Fitting an antibody to a sulfur carrier protein

An aspartate, one of a closely spaced pair in a loop, marks this site on the molybdopterin synthase sulfur carrier subunit from Betaproteobacteria. The binder is an antibody Fv. All structures here are predictions, and every binding outcome is computed from them rather than measured.

Target: MLHILYFGHLVDALGTASEDFELPQTQTTVAGLCAILAERGAVWHEALIGNKSLKITVNKQFVDTDNLLKDGDEVAFVAFMVG

Starting design: VH: DVQLQESGPSLVKPSQTLSLTCSVTGDSITSRKWSWIRKFPGNRLEYMGYVYKDGTTYYNPSLKSRISITRDTSKNQYYLDLNSVTTEDTATYYCANTRDGYWGQGTLVTVSA VL: DIVLTQSPATLSVTPGNSVSLSCRASQSVSIVLHWYQQKSHESPRLLIKYASTLESGIPSRFRGRGRGTRFRLSINSVETEDFGMYFCQQSFSLPLTFGGGTKLEIK

Modelled complex:
Amino acid sequence: MLHILYFGHLVDALGTASEDFELPQTQTTVAGLCAILAERGAVWHEALIGNKSLKITVNKQFVDTDNLLKDGDEVAFVAFMVG
Amino acid sequence: DVQLQESGPSLVKPSQTLSLTCSVTGDSITSRKWSWIRKFPGNRLEYMGYVYKDGTTYYNPSLKSRISITRDTSKNQYYLDLNSVTTEDTATYYCANTRDGYWGQGTLVTVSA
Amino acid sequence: DIVLTQSPATLSVTPGNSVSLSCRASQSVSIVLHWYQQKSHESPRLLIKYASTLESGIPSRFRGRGRGTRFRLSINSVETEDFGMYFCQQSFSLPLTFGGGTKLEIK
Repeated sequence: MLHILYFGHLVDALGTASEDFELPQTQTTVAGLCAILAERGAVWHEALIGNKSLKITVNKQFVDTDNLLKDGDEVAFVAFMVG
Repeated sequence: DVQLQESGPSLVKPSQTLSLTCSVTGDSITSRKWSWIRKFPGNRLEYMGYVYKDGTTYYNPSLKSRISITRDTSKNQYYLDLNSVTTEDTATYYCANTRDGYWGQGTLVTVSA
Repeated sequence: DIVLTQSPATLSVTPGNSVSLSCRASQSVSIVLHWYQQKSHESPRLLIKYASTLESGIPSRFRGRGRGTRFRLSINSVETEDFGMYFCQQSFSLPLTFGGGTKLEIK
């Protein structure tokens, strides 16, 4: 189970500030998580895949999209400014 | 204008350790994740592993007990050590950042008696 | 590991014609599939990320599509500089894996 947090303009755009999320398998990357969440709709896709300014932390450390996710990880998505 | 350049021996004997250096210019190695990838004869590519900004590593389980990836931030270099090589480790070795598509030119390492 | 199978292994084409290359994943990778070009004696060049997003500086004649397990790379009106190897790569799960490649050659 991941603990996902949304910060900045993402709260308004996505309609939520947090959620618990079940990983579909071990060895899932940050990019994999973003792609799964993006399947929810176009707003999610633009926010998590299309947004070049998106910053992502895992357990309060900035990561890139190929980083591994593990059960119990806290994942935060941060968008600083709406363009 | 990020550039990567592999260096090291082109010939290694079986049972020895293969050691390669990647020199990075145009960016600090502490700002990105840096990977090693190899291409076997026949064009099959294998992801070997990475070292991340904070020094943590990931190794492909197929190589786990043989591989080590380290770095020297003062030289802006990162390194591959692959222990106990066999002729099946003959490949072109690349250093790379896969997120942004930066790759070195590759260096062929032949493992032969 | 997620296996990526590319077809055909070799594709012969006359410049000016269009081609389509396939990549199939052994399990879903959603849209987390990327395409590279590698010409003889050169480093791999990233063309497309996330199945369909062209990287900066890549000509618009390249187009990617697909999701899940089936992906295609299309090249409209192939130019002489397009000949070389093409391979797909997934980053949905670790280890990252690559397809076996398609060689695009002059007919």

That aspartate is D66, and its neighbor is D64. Target residues have no prefix, while H: and L: mark the binder's heavy and light chains, each numbered sequentially. Every trial makes one swap in the working design, the best so far.

Q: L:Y50, in CDR-L2, rests against the target's helical residues A31 and I49. If you try L:Y50->H, what do you anticipate?

A: A decline in predicted binding. Histidine keeps no steady contact with the target, probably because its smaller, more polar ring suits this nonpolar patch poorly.

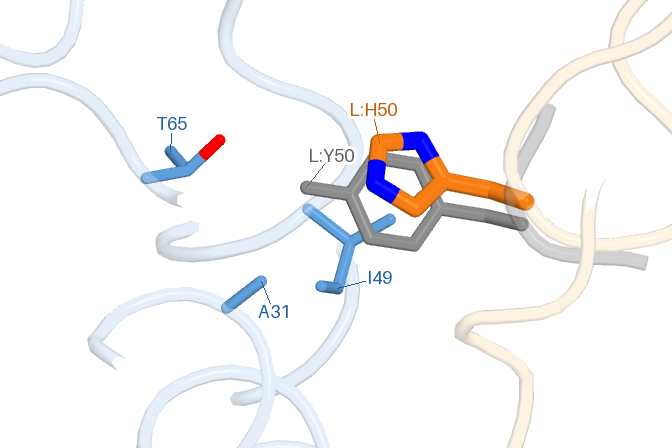
L:Y50->H near A31 and I49, with the old side chain gray, the new one orange and target residues blue. The close-ups each come from a single predicted structure, whose polar contacts are dashed; some don't hold up in repeat predictions, and the text doesn't count them.

Q: H:Y50, in CDR-H2, only grazes D66, N67 and L68. Following H:Y50->H, how does the binder compare with the working design?

A: It is predicted to bind far worse, and it can no longer be placed reliably on the target. The tyrosine's faint contacts do not explain so large a loss.

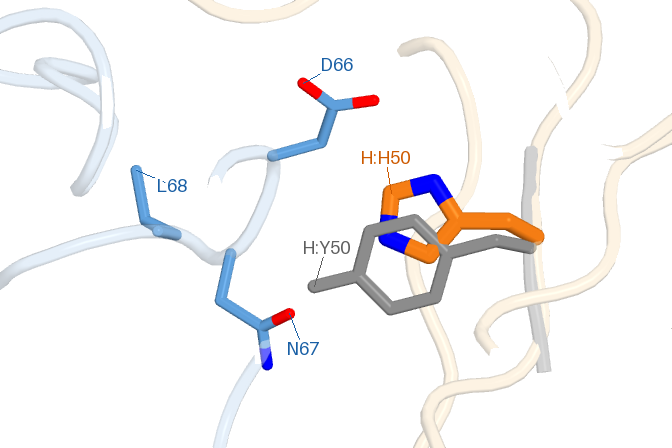
H:Y50->H laid onto the earlier pose, beside D66, N67 and L68.

Q: Does H:Y50->T, at the same lightly touching position, strengthen, weaken or preserve binding?

A: It weakens it greatly, by this estimate, again leaving the binding mode uncertain. Both replacements are smaller than tyrosine, so its bulk may support the surrounding binder loops.

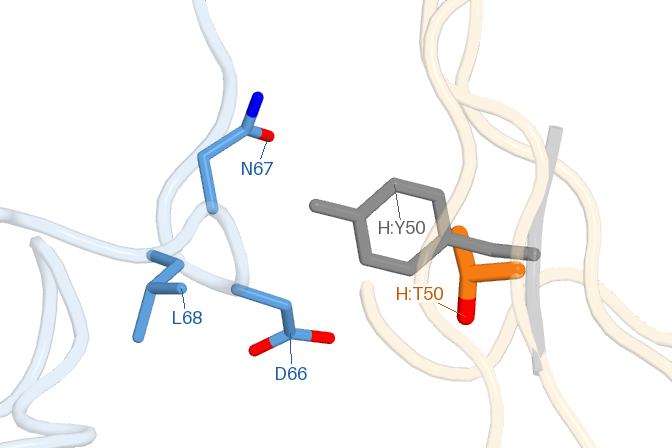
H:Y50->T laid onto the earlier pose, beside D66, N67 and L68.

Q: H:R99, in CDR-H3, lies against D64. Is the H:R99->A variant worse at binding than the working design?

A: No, it is predicted to be better, and the swap is kept. Alanine still touches D64, and its backbone now hydrogen bonds to D66. The arginine formed no salt bridge, so shedding its bulk may cheaply let the loop settle closer.

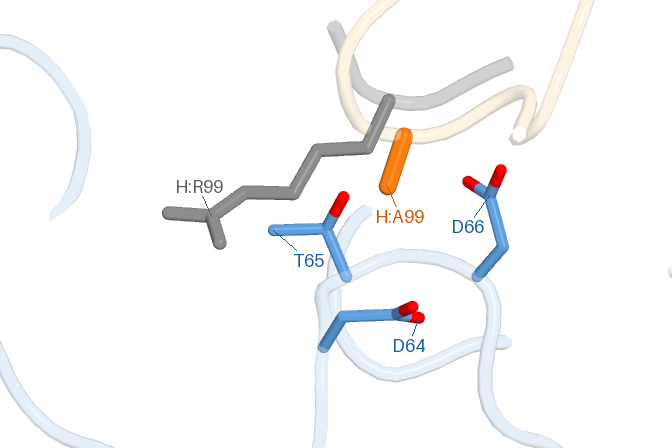
H:R99->A beside D64, T65 and D66.

Q: L:I31, in CDR-L1, leans on I49. What would you expect from L:I31->Y?

A: A drop in predicted binding. Tyrosine reaches A35, E39 and H45 as well as I49, but H:K33 loses a contact with N67. The large ring may nudge the whole binder out of position.

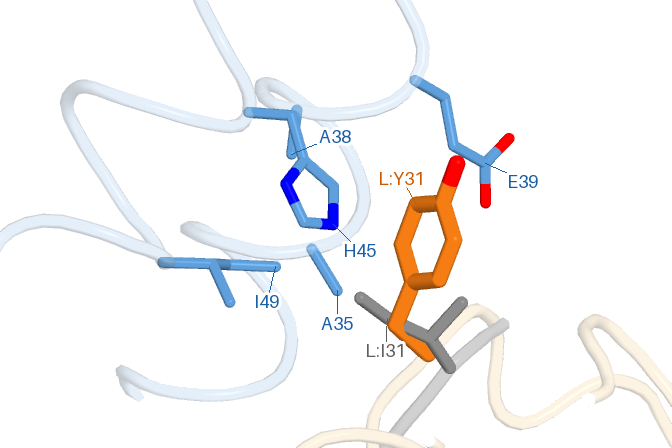
L:I31->Y among A35, E39, H45 and I49.

Q: L:L94, in CDR-L3, touches T29 and L68 and makes a backbone-to-backbone hydrogen bond with Q27. After L:L94->P, how does the binder compare?

A: Its predicted binding is much worse. Proline touches Q27 and L68 but loses T29 and the backbone bond, probably because it has no amide hydrogen to donate. Bonds from H:A99 to D66 and L:Q27 to Q25 also vanish, as does the H:K33 contact with N67. New contacts from H:Y58 and L:S93 evidently do not compensate.

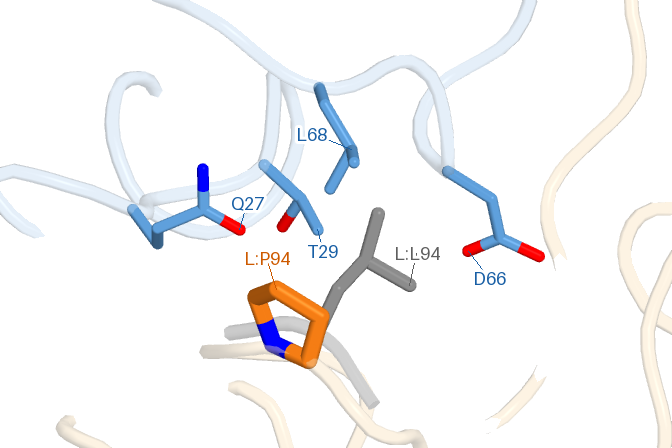
L:L94->P beside Q27, T29 and L68.

Q: L:Y50 still covers A31 and I49. What is your best estimate for L:Y50->V?

A: Binding weakens, by this estimate. Valine leaves A31 and only brushes I49. It is nonpolar but apparently too short to span the patch.

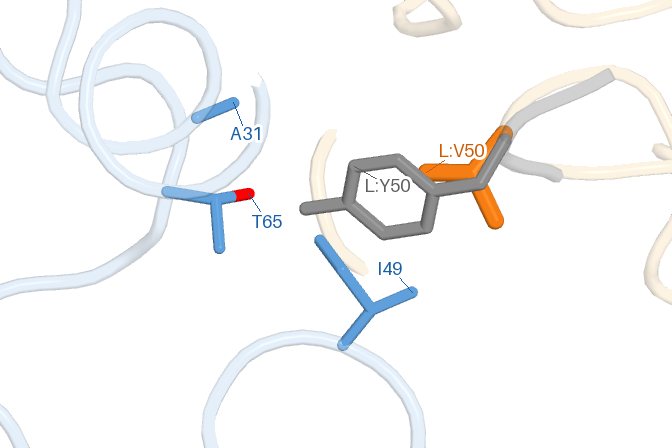
L:Y50->V near A31 and I49.

Q: L:Y50->F removes only the hydroxyl from the ring on A31 and I49. Is this variant worse?

A: No, the two are comparable in predicted binding, and tyrosine stays. Phenylalanine keeps both contacts, suggesting that the ring does the work.

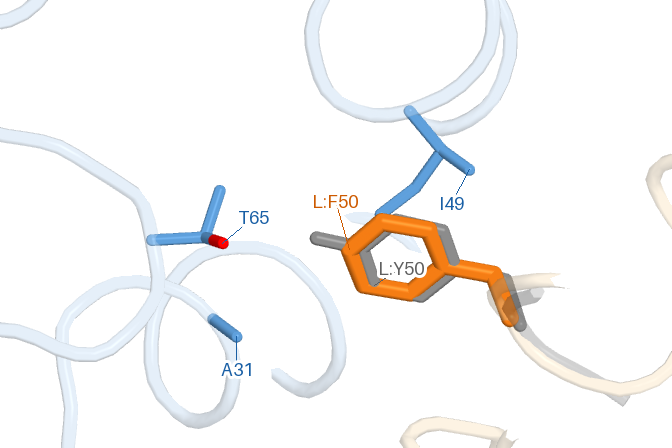
L:Y50->F near A31 and I49.

Q: L:F92, in CDR-L3, bonds to T29 through its backbone and lays its ring on G32 and I36. What do you anticipate from L:F92->L?

A: A steep decline in predicted binding. Leucine retains the T29 bonds and G32 but misses I36. Glycine leaves an open spot on the helix, which a flat ring probably covers better.

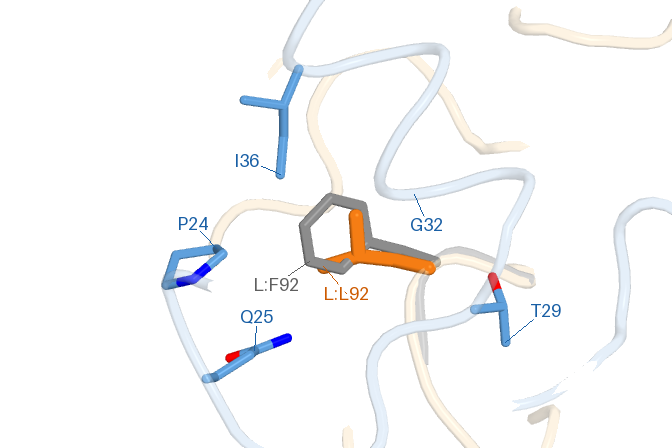
L:F92->L beside T29, G32 and I36.

Q: L:S91, in the same loop, hydrogen bonds to T29 through its backbone. Following L:S91->L, how does the binder fare?

A: It is predicted to bind far worse. The T29 bond survives, but H:A99 loses its bond to D66. H:K33 shifts its salt bridge from D64 to D66 and gains backbone-mediated bonds with both. Leucine likely crowds the space beside the acidic loop.

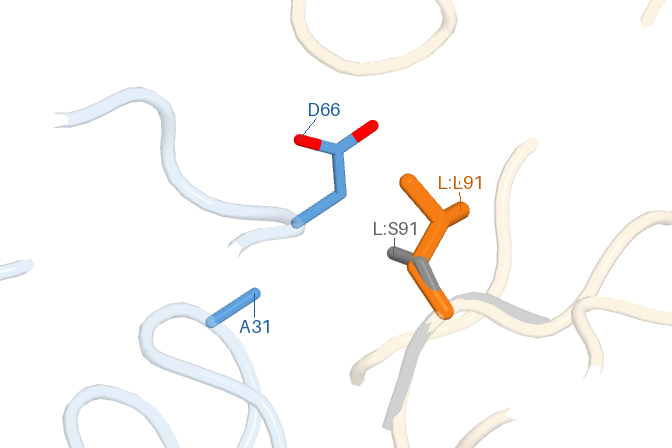
L:S91->L near A31 and D66.

Q: Does L:Y50->L, replacing the ring on A31 and I49, strengthen, weaken or preserve binding?

A: It weakens it, by this estimate. Leucine only skims I49, and the H:A99 bond to D66 is lost. Of the replacements tried here only phenylalanine holds up, which points to a need for a broad, nonpolar ring.

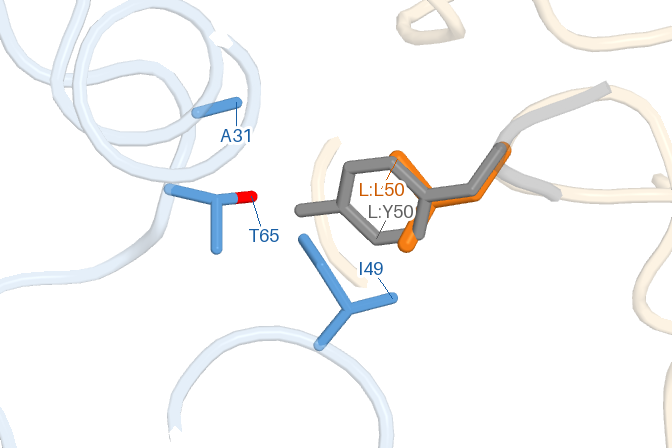
L:Y50->L near A31 and I49.

Q: L:F92 still grips T29, G32 and I36. Is the L:F92->M variant worse than the working design?

A: Yes, predicted binding is worse, though less so than with leucine. Methionine keeps the T29 bonds and reaches both G32 and I36, so the contacts alone do not explain the loss. A flexible chain may fit less snugly than a rigid ring.

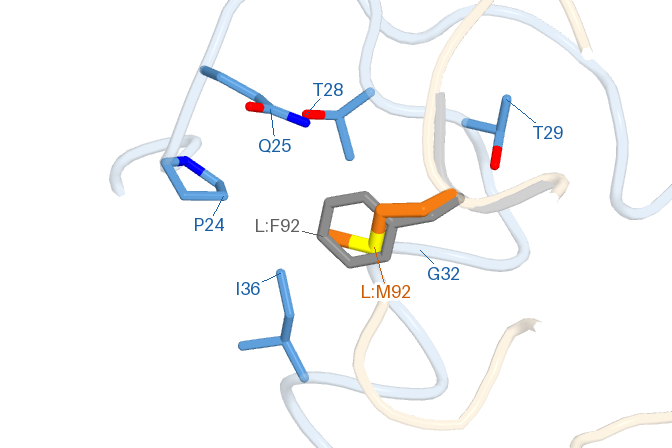
L:F92->M beside T29, G32 and I36.

Q: L:S93, in CDR-L3, touches Q27. If you try L:S93->T, what do you anticipate?

A: An improvement in predicted binding, and the swap joins H:R99->A in the working design. Threonine meets Q25 as well as Q27. Its extra methyl probably fills a little space, and its branching may steady the neighboring backbone bonds.

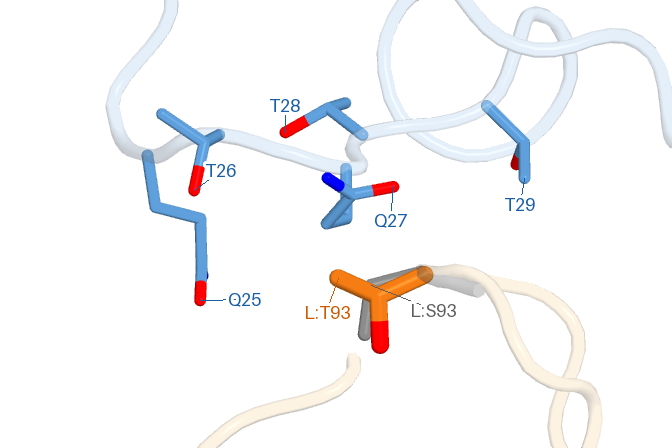
L:S93->T beside the target loop from Q25 to T29.

Q: L:L96, also in CDR-L3, sits against D66. After L:L96->Y, how does the binder compare?

A: It is predicted to bind far worse, with no dependable placement on the target. There may simply be no room for a tyrosine beside D66.

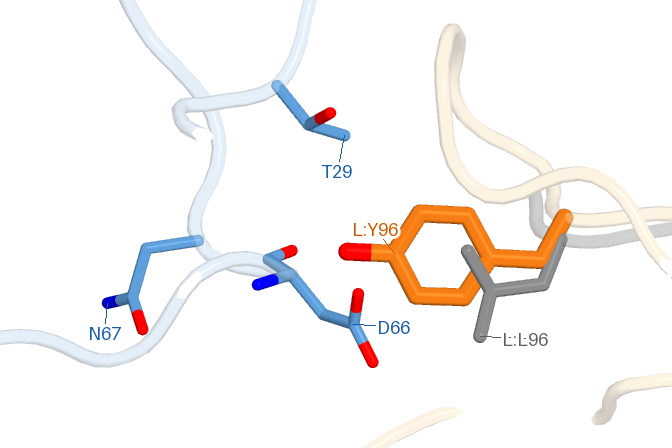
L:L96->Y laid onto the earlier pose, near T29, D66 and N67.

Q: H:K33, in CDR-H1, touches D64, D66 and N67 and forms a salt bridge with D64. Does H:K33->S strengthen, weaken or preserve binding?

A: It strengthens it, by this estimate, and the swap is kept. Serine hydrogen bonds to D64 and N67, and its backbone also bonds to D64. H:N97 gains a bond to D64, and H:Y50 settles against N67. A short polar side chain seems to allow a closer fit that outweighs the lost charge pair.

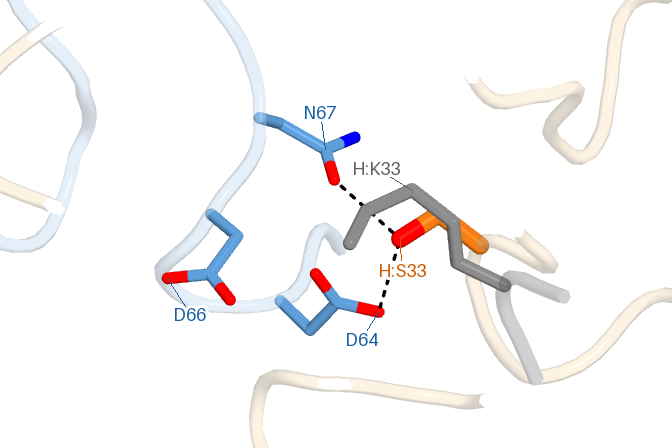
H:K33->S beside D64, D66 and N67.

The best design overall carries H:R99->A, L:S93->T and H:K33->S. Its interface is modelled with confidence, and its predicted binding is far better than that of the start.

Final design: VH: DVQLQESGPSLVKPSQTLSLTCSVTGDSITSRSWSWIRKFPGNRLEYMGYVYKDGTTYYNPSLKSRISITRDTSKNQYYLDLNSVTTEDTATYYCANTADGYWGQGTLVTVSA VL: DIVLTQSPATLSVTPGNSVSLSCRASQSVSIVLHWYQQKSHESPRLLIKYASTLESGIPSRFRGRGRGTRFRLSINSVETEDFGMYFCQQSFTLPLTFGGGTKLEIK

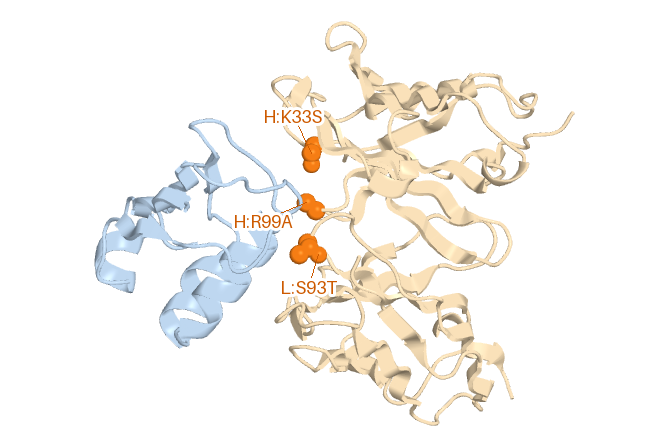
The final complex, with the target pale blue, the binder pale orange and the changed side chains as orange spheres.

Around D64, D66 and N67, the predictions favor compact residues and hydrogen bonds over long, positively charged side chains: serine at H:33 and alanine at H:99, supported by H:N97 and H:T98. They also favor keeping tyrosine at H:50 and avoiding added bulk at L:91 and L:96.

Along Q25 to T29, the models favor the backbone bonding of CDR-L3, with threonine at L:93 and leucine rather than proline at L:94. On the helices they favor flat rings in two places: phenylalanine at L:92 over G32 and I36, and tyrosine or phenylalanine at L:50 over A31 and I49. Aliphatic substitutes fall short at both, as does histidine at L:50. Beside them, at L:31, the predictions prefer a compact isoleucine to a tyrosine that touches more of the target.